A nanobody against a DUF5655 protein, mutation by mutation

A glutamate, set right beside a tryptophan, puts a negative charge on one loop of our target, a DUF5655 domain-containing protein from Spirochaetia. That loop runs into a valine-rich strand, and together they form most of the site. All structures and outcomes here are model predictions, so experiments might tell a different story.

The target sequence, possibly one domain of the protein, is: MDIQTFFASFPESYKIYLVVNEVIDALGPSVVQITTSQIRYTASHHFAYLWIPGRYQKGRVAPLVLSIPLPYVDATVEWKEVVEVSPKVFMHHKELWTSSDLDHRLVHILRSSYAQ

The starting nanobody is: QVQLQESGGGLVQPGGSLRLSCAASGFDKNITVRGWFRQAPGKEREFVAASNSEQDYKNYADSVKGRFTISTDNAKNTVYLQMNSLNSGDTAVYYCAAYKVKKKVRNWKRFYRYWGQGTQVTVSS

This is the structural model for those sequences.
């Protein structure tokens, strides 16, 4: 699946994605894999995921979610949810209502995941 | 059912000190992840300090590093923020935050952050 198909019905999500993807590109090399459900970024490990809540949920939901795995629970960012998905792997979910939600604290966490 | 209650705010002169407290009820007594955030008028809420005692880890915003200290008293299920060398940029409502583990799905823990109601800190000459 390509990016255009992934965002075809979600133009607001696509606008935020462009900003997120540019920030992720600036971290360094990564491999991008796109499925019907998510965009996955991989370097030394899978360090970031993007997905569209509106594909699965009705009503007022965020245009985009950024999910970041860390080996610990981060308390510095206002996460929507944190889930221990396997031993010592904590998936942190952040709603992005606008591109400004990708602030310097969130970028710092993203860089930390990339460097793991 | 779950509640975080901040206390210890007030009016203080520049250079002064305050200690904020946040007592938790309806949480496990050994809450491992706790934090402090603040919101100045017309600004977005910002991170101040966080503690994850399970990871033996503390983190501070750059603007408060060296001046503020987060600590805990597990017997009282309370987290503190010692604020020294206060300046006018520290004027804000301070919110306590703590994570509670909710309903496991299979064997996965879900962590939800709960907020206190806030305590006002005002630094003025």
């Amino acid at each position: 699946m390509d990016i255009q198909t992934f965002f075809a019905s979600f133009p607001e999500s696509y606008k935020i994605y462009l900003v997120v993807n540019e920030v992720i590109d600036a971290l360094g090399p990564s491999v991008v894999q796109i499925t019907t459900s998510q965009i996955r970024y991989t370097a030394s490990h899978h360090f970031a995921y993007l997905w569209i809540p509106g594909r699965y949920q009705k009503g007022r939901v965020a245009p985009l979610v950024l999910s970041i795995p860390l080996p610990y629970v981060d308390a510095t960012v206002e996460w929507k949810e944190v889930v221990e998905v396997s031993p010592k792997v904590f998936m942190h979910h952040k709603e992005l209502w606008t591109s400004s939600d990708l602030d310097h604290r969130l970028v710092h966490i993203l860089r930390s995941s990339y460097a793991q | 059912q779950v509640q975080l209650q901040e206390s210890g705010g007030g009016l203080v002169q520049p250079g002064g000190s305050l200690r904020l407290s946040c007592a938790a009820s309806g949480f496990d007594k050994n809450i491992t992840v706790r934090g402090w955030f603040r919101q100045a008028p017309g600004k977005e809420r910002e991170f101040v300090a966080a503690s994850n005692s399970e990871q033996d880890y503390k983190n501070y915003a750059d603007s408060v590093k060296g001046r503020f200290t987060i600590s805990t008293d597990n017997a009282k299920n309370t987290v503190y923020l010692q604020m020294n060398s206060l300046n006018s940029g520290d004027t804000a409502v301070y919110y306590c935050a703590a994570y509670k583990v909710k309903k496991k799905v299979r064997n996965w823990k879900r962590f939800y952050r709960y907020w206190g109601q806030g305590t006002q800190v005002t630094v003025s000459s």

Numbering runs sequentially along each chain and follows no antibody scheme. The glutamate is target E78, met by the binder's framework residues F37, R45 and W115 and by R113 of CDR3. Other CDR3 residues lie along the target strand from E81 to V85, while CDR1 and CDR2 face the loop around target V73.

What happens with V33D + Y57F, in CDR1 and CDR2? The modelled interface deteriorates, and the binder has no reliable pose. Binder V33 rests against target V73, whereas Y57 only grazes target D74. Putting a charged aspartate against a nonpolar valine is a plausible cost, although removing the tyrosine hydroxyl may also matter.

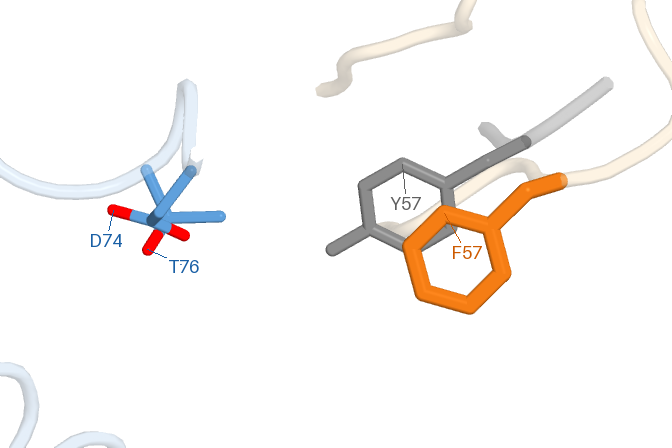
Y57F near target D74 and T76, with the old side chain in gray, the new one in orange and target residues in blue. Each close-up shows one of several predicted models, with close polar atoms joined by dashes; only those that persist from model to model count as bonds in the text.

How does the CDR3 pair Y99L + R113N fare? It comes out behind in the prediction, again without a dependable pose. Binder Y99 contacts target V73, A75 and V82 and hydrogen-bonds to the D74 backbone, while R113 reaches target E78 and the V77 backbone. Both replacements are shorter, and leucine has no hydroxyl, so they probably cannot cover the same ground.

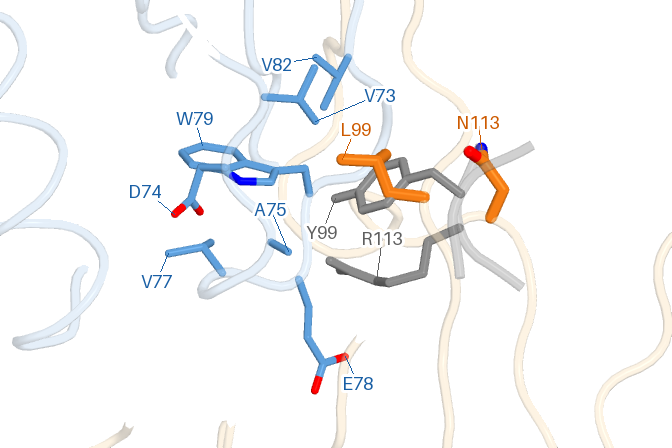
Y99L + R113N laid onto the earlier pose, beside target V73 to A75, V77 to W79 and V82.

What about K109N + Y112N, also in CDR3? This pair is predicted to destabilize the complex, and its placement is uncertain. Binder K109 makes a backbone-to-backbone hydrogen bond with target E84, which asparagine could in principle keep, and Y112 has no steady partner. The contacts offer no clear explanation.

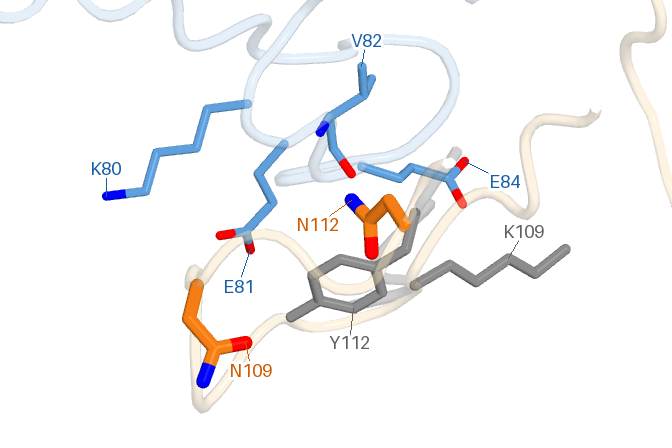
K109N + Y112N laid onto the earlier pose, near target K80, E81, V82 and E84.

Where does Y57L + R110E + F111L leave us? The variant is far inferior by the score, with no trustworthy pose. Binder R110 forms a salt bridge with target E81, so a glutamate there would set like charges together. The F111 ring touches target V73, V82 and F90, a nonpolar patch that leucine may fill less well. Either could hurt, as could the change at 57.

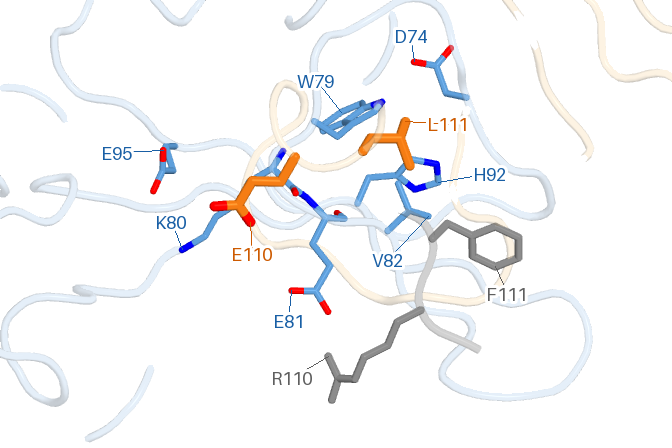
F111L and R110E laid onto the earlier pose, with target residues including W79, E81 and V82.

What follows from V33A + N107R + W108L? The modelled interface improves greatly, and this becomes the best design so far. Binder A33 still meets target V73, and L108 keeps target V83 and V85 while giving up the tryptophan's contact with E84. Position 107 has no steady partner before or after.

Elsewhere, binder Y99 gains hydrogen bonds to the backbone of target V77 and W79, and R113 trades its V77 bond for a salt bridge with E78, while F37 leaves target T76. Smaller side chains may let the binder settle more closely, but no single mutation can be credited.

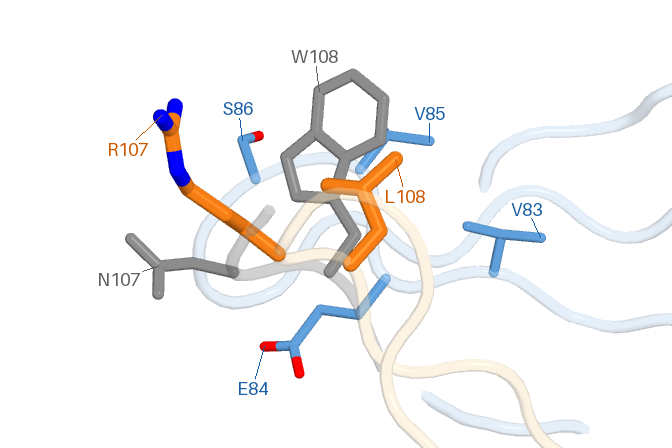
W108L and N107R beside the target stretch from V83 to S86.

With those three carried forward, how does A50Y + Y99L + R110K compare? It falls behind in the prediction. Binder Y50 touches target A75 and T76 as alanine does, and K110 keeps the salt bridge to E81. L99, however, merely brushes the target loop, losing the tyrosine's backbone hydrogen bonds and its contacts with W79 and V82. That looks like the main cost, though several CDR1 and CDR2 contacts also disappear.

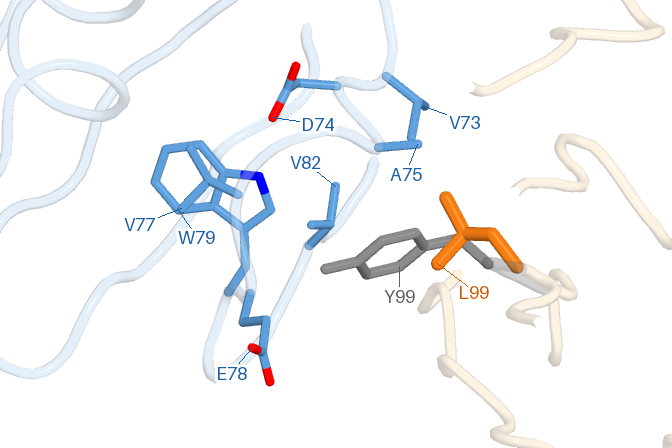
Y99L among target V73, D74, A75, V77, E78, W79 and V82.

What if lysine and arginine trade places, in K109R + R113K? The swap is predicted to destabilize the complex. Binder R109 adds a salt bridge to target E84. But K113 holds only the target V77 backbone, where arginine has the E78 salt bridge and a bond to the W79 backbone. Arginine's broad guanidinium group can serve several partners at once, which may be why equal charge is not enough at 113.

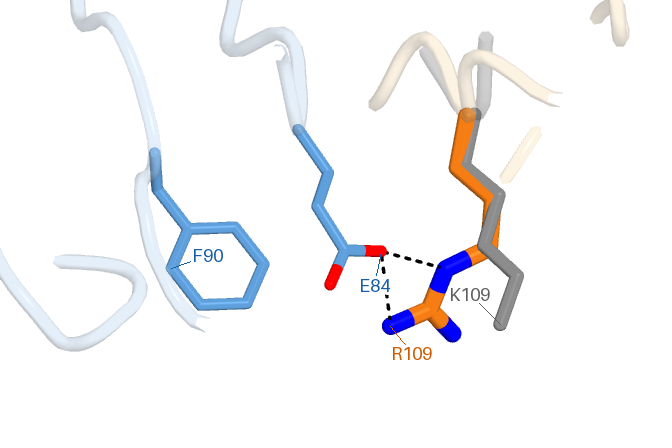
K109R with target E84 and F90.

What comes of E54G + V101L, in CDR2 and CDR3? The result is superior by the score and takes over as the best design so far. Neither position touches the target steadily, before or after, and binder N52, Q55 and F111 each lose a contact with target Y72 or V73. The contacts do not explain the gain; a change in loop shape or overall charge is only a guess.

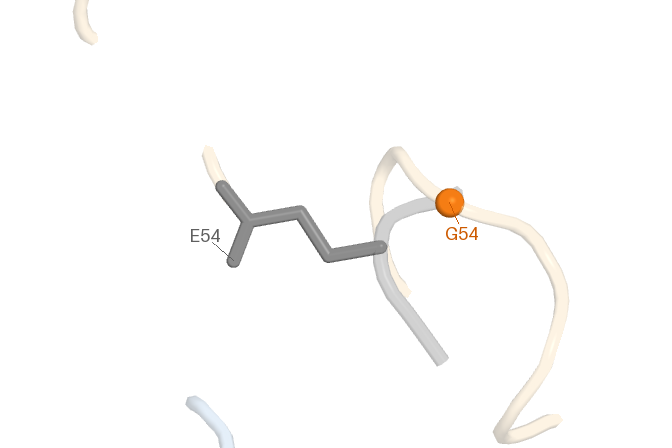
E54G, with no target residue close enough to be drawn.

On this new background, what does N59D + Y112L do? The modelled interface deteriorates. Binder D59, in CDR2, stays on target T76 and gains a salt bridge with R105. Yet Y112 by now rests on target E81 and hydrogen-bonds to it, and leucine does neither. Binder L108 also loses target V85, and R113 loses its E78 salt bridge. The new charge pair apparently fails to repay these losses.

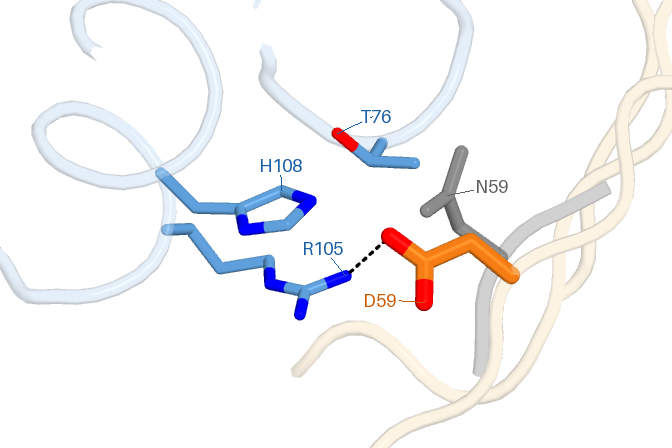
N59D with target T76, R105 and H108.

How does Y99N + L108E + Y112I turn out? It lands far behind in the prediction, with no convincing pose. The mutations remove the binder tyrosines that engage the target loop and E81, and put a charge where L108 lies against target V83 and V85. Each is a plausible cause, and this trial cannot separate them.

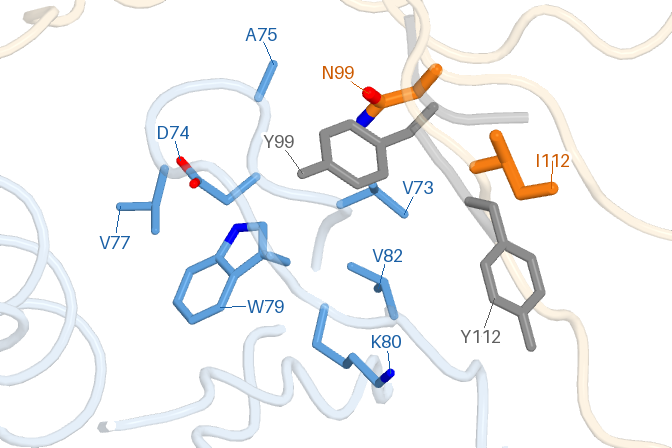
Y99N and Y112I near target residues including V73, V77, W79 and V82.

And L108V + K109R + F111S? These are predicted to destabilize the complex severely, and the pose is unresolved. All three binder positions line the target strand: L108 on V83 and V85, K109 on E84, now with a salt bridge, and F111 on V82 and F90. Valine shortens one nonpolar side chain and serine removes a ring, which probably leaves the strand poorly covered.

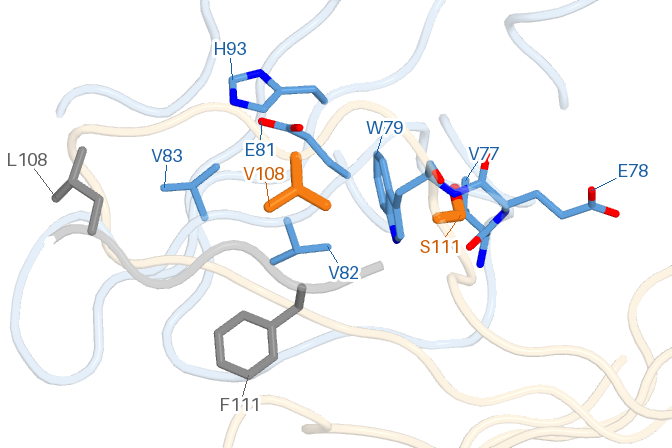
F111S and L108V laid onto the earlier pose, with target residues including W79, E81, V82 and V83.

What is the effect of A33Y + Y112S? The modelled interface deteriorates sharply, and no firm pose emerges. Tyrosine may be too bulky where binder A33 meets target V73, a spot that accommodates both alanine and valine. Serine is also probably too short to reach target E81 as Y112 does.

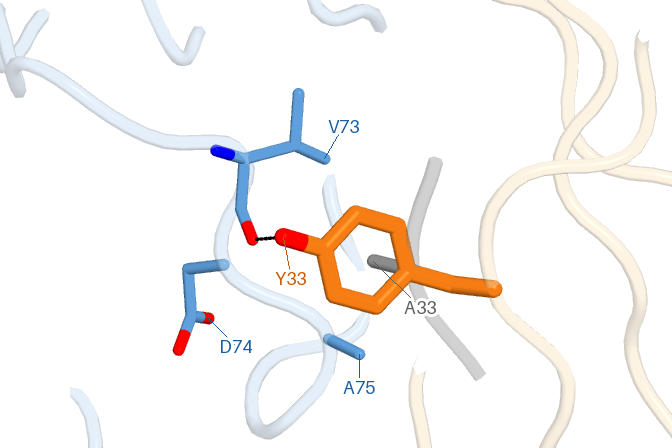
A33Y beside target V73, D74 and A75.

Where does Y57Q + L108I stand? It is far inferior by the score, and the binder shifts on the target. Binder Q57 keeps the tyrosine's present contact with target Y72, but I108 leaves V83 and V85 for V73 and V82, bonding to the V82 backbone. Despite some new contacts, binder F37 and R45 let go of target E78, and A33 leaves V73. Isoleucine, like valine, branches next to the backbone and may suit 108 poorly, though Q57 could contribute.

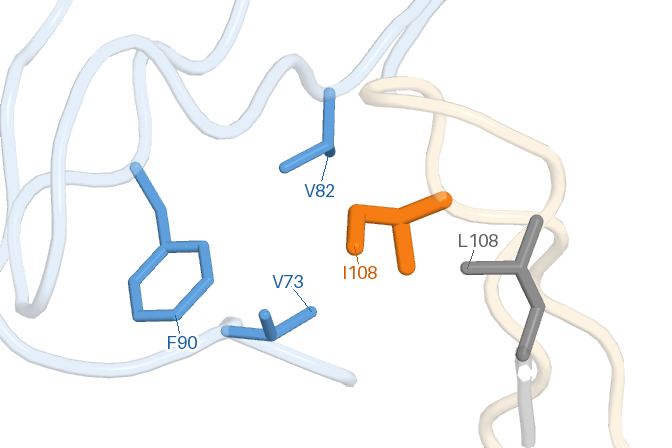
L108I with target V73, V82 and F90, the old binder laid onto the new pose.

What does T32K + R110L bring? It comes out far ahead in the prediction and is now the best design so far. Binder K32, in CDR1, touches target V73 as threonine does. L110 gives up the salt bridge to target E81 but lies against both E81 and V83, and K109 loses its E84 salt bridge. Nonpolar cover may be worth more here than exposed charge pairs, though the gain could equally owe something to K32.

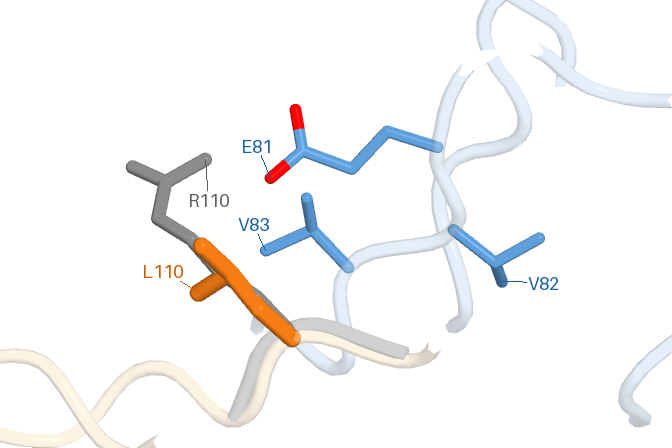
R110L over target E81, V82 and V83.

From there, what does K109R + L110Q + R113F give? The trio is predicted to destabilize the complex markedly. Binder R109 makes a salt bridge to target E84, but Q110 retains only V83. F113 touches target E78 yet can form neither the salt bridge nor the bond to the W79 backbone, and binder F37 and R45 lose E78 too. Small gains elsewhere seem unable to offset the weakened hold on that glutamate.

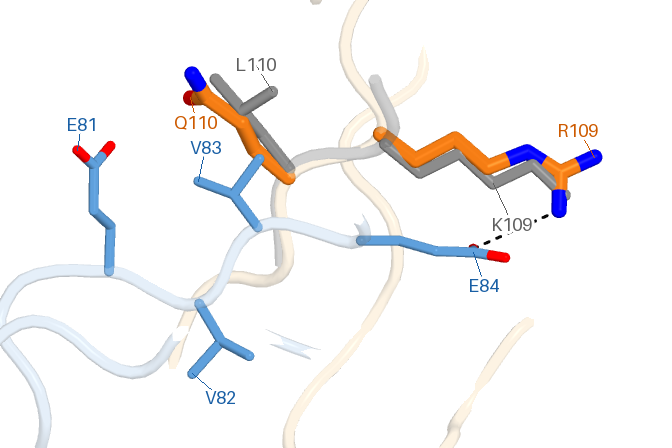
K109R and L110Q along target E81, V82, V83 and E84.

The best design overall therefore carries T32K + V33A + E54G + V101L + N107R + W108L + R110L. It is far superior to the start by the score, and its interface is predicted with confidence.

Its sequence is: QVQLQESGGGLVQPGGSLRLSCAASGFDKNIKARGWFRQAPGKEREFVAASNSGQDYKNYADSVKGRFTISTDNAKNTVYLQMNSLNSGDTAVYYCAAYKLKKKVRRLKLFYRYWGQGTQVTVSS

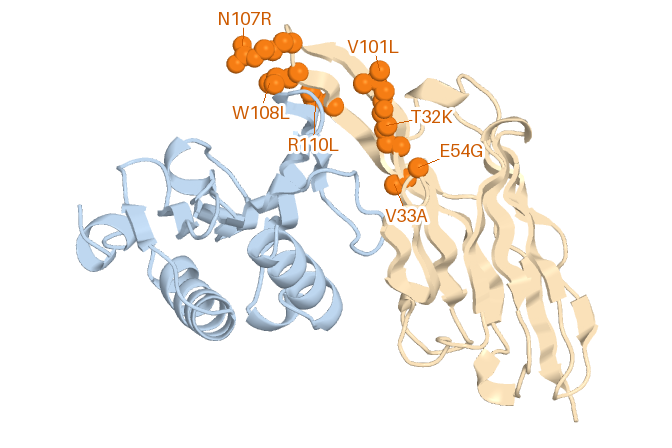
The final complex, with the target in pale blue, the binder in pale orange and side chains that differ from the start as orange spheres.

So what does this target want? Every trial combines mutations, so the preferences are inferences. On the target loop, the predictions favor tyrosine at binder 99, offering a ring to nonpolar neighbors and hydrogen bonds to the backbone. They favor arginines at binder 45 and 113 around target E78, supported by F37 and W115, and a small nonpolar residue at 33 against target V73. Along the strand, they favor leucines at binder 108 and 110 and phenylalanine at 111, covering target V82, V83 and V85, with backbone pairing from 109 and 111.

The predictions disfavor charge or bulk at binder 33, acidic residues at 108 and 110, valine or isoleucine at 108, and smaller side chains at 99 and 111. Variants replacing binder Y112 also fall behind, although it has no steady contact in the final model. Finally, a new salt bridge to target E84 or R105 appears to be a poor trade when the hold on E78 loosens.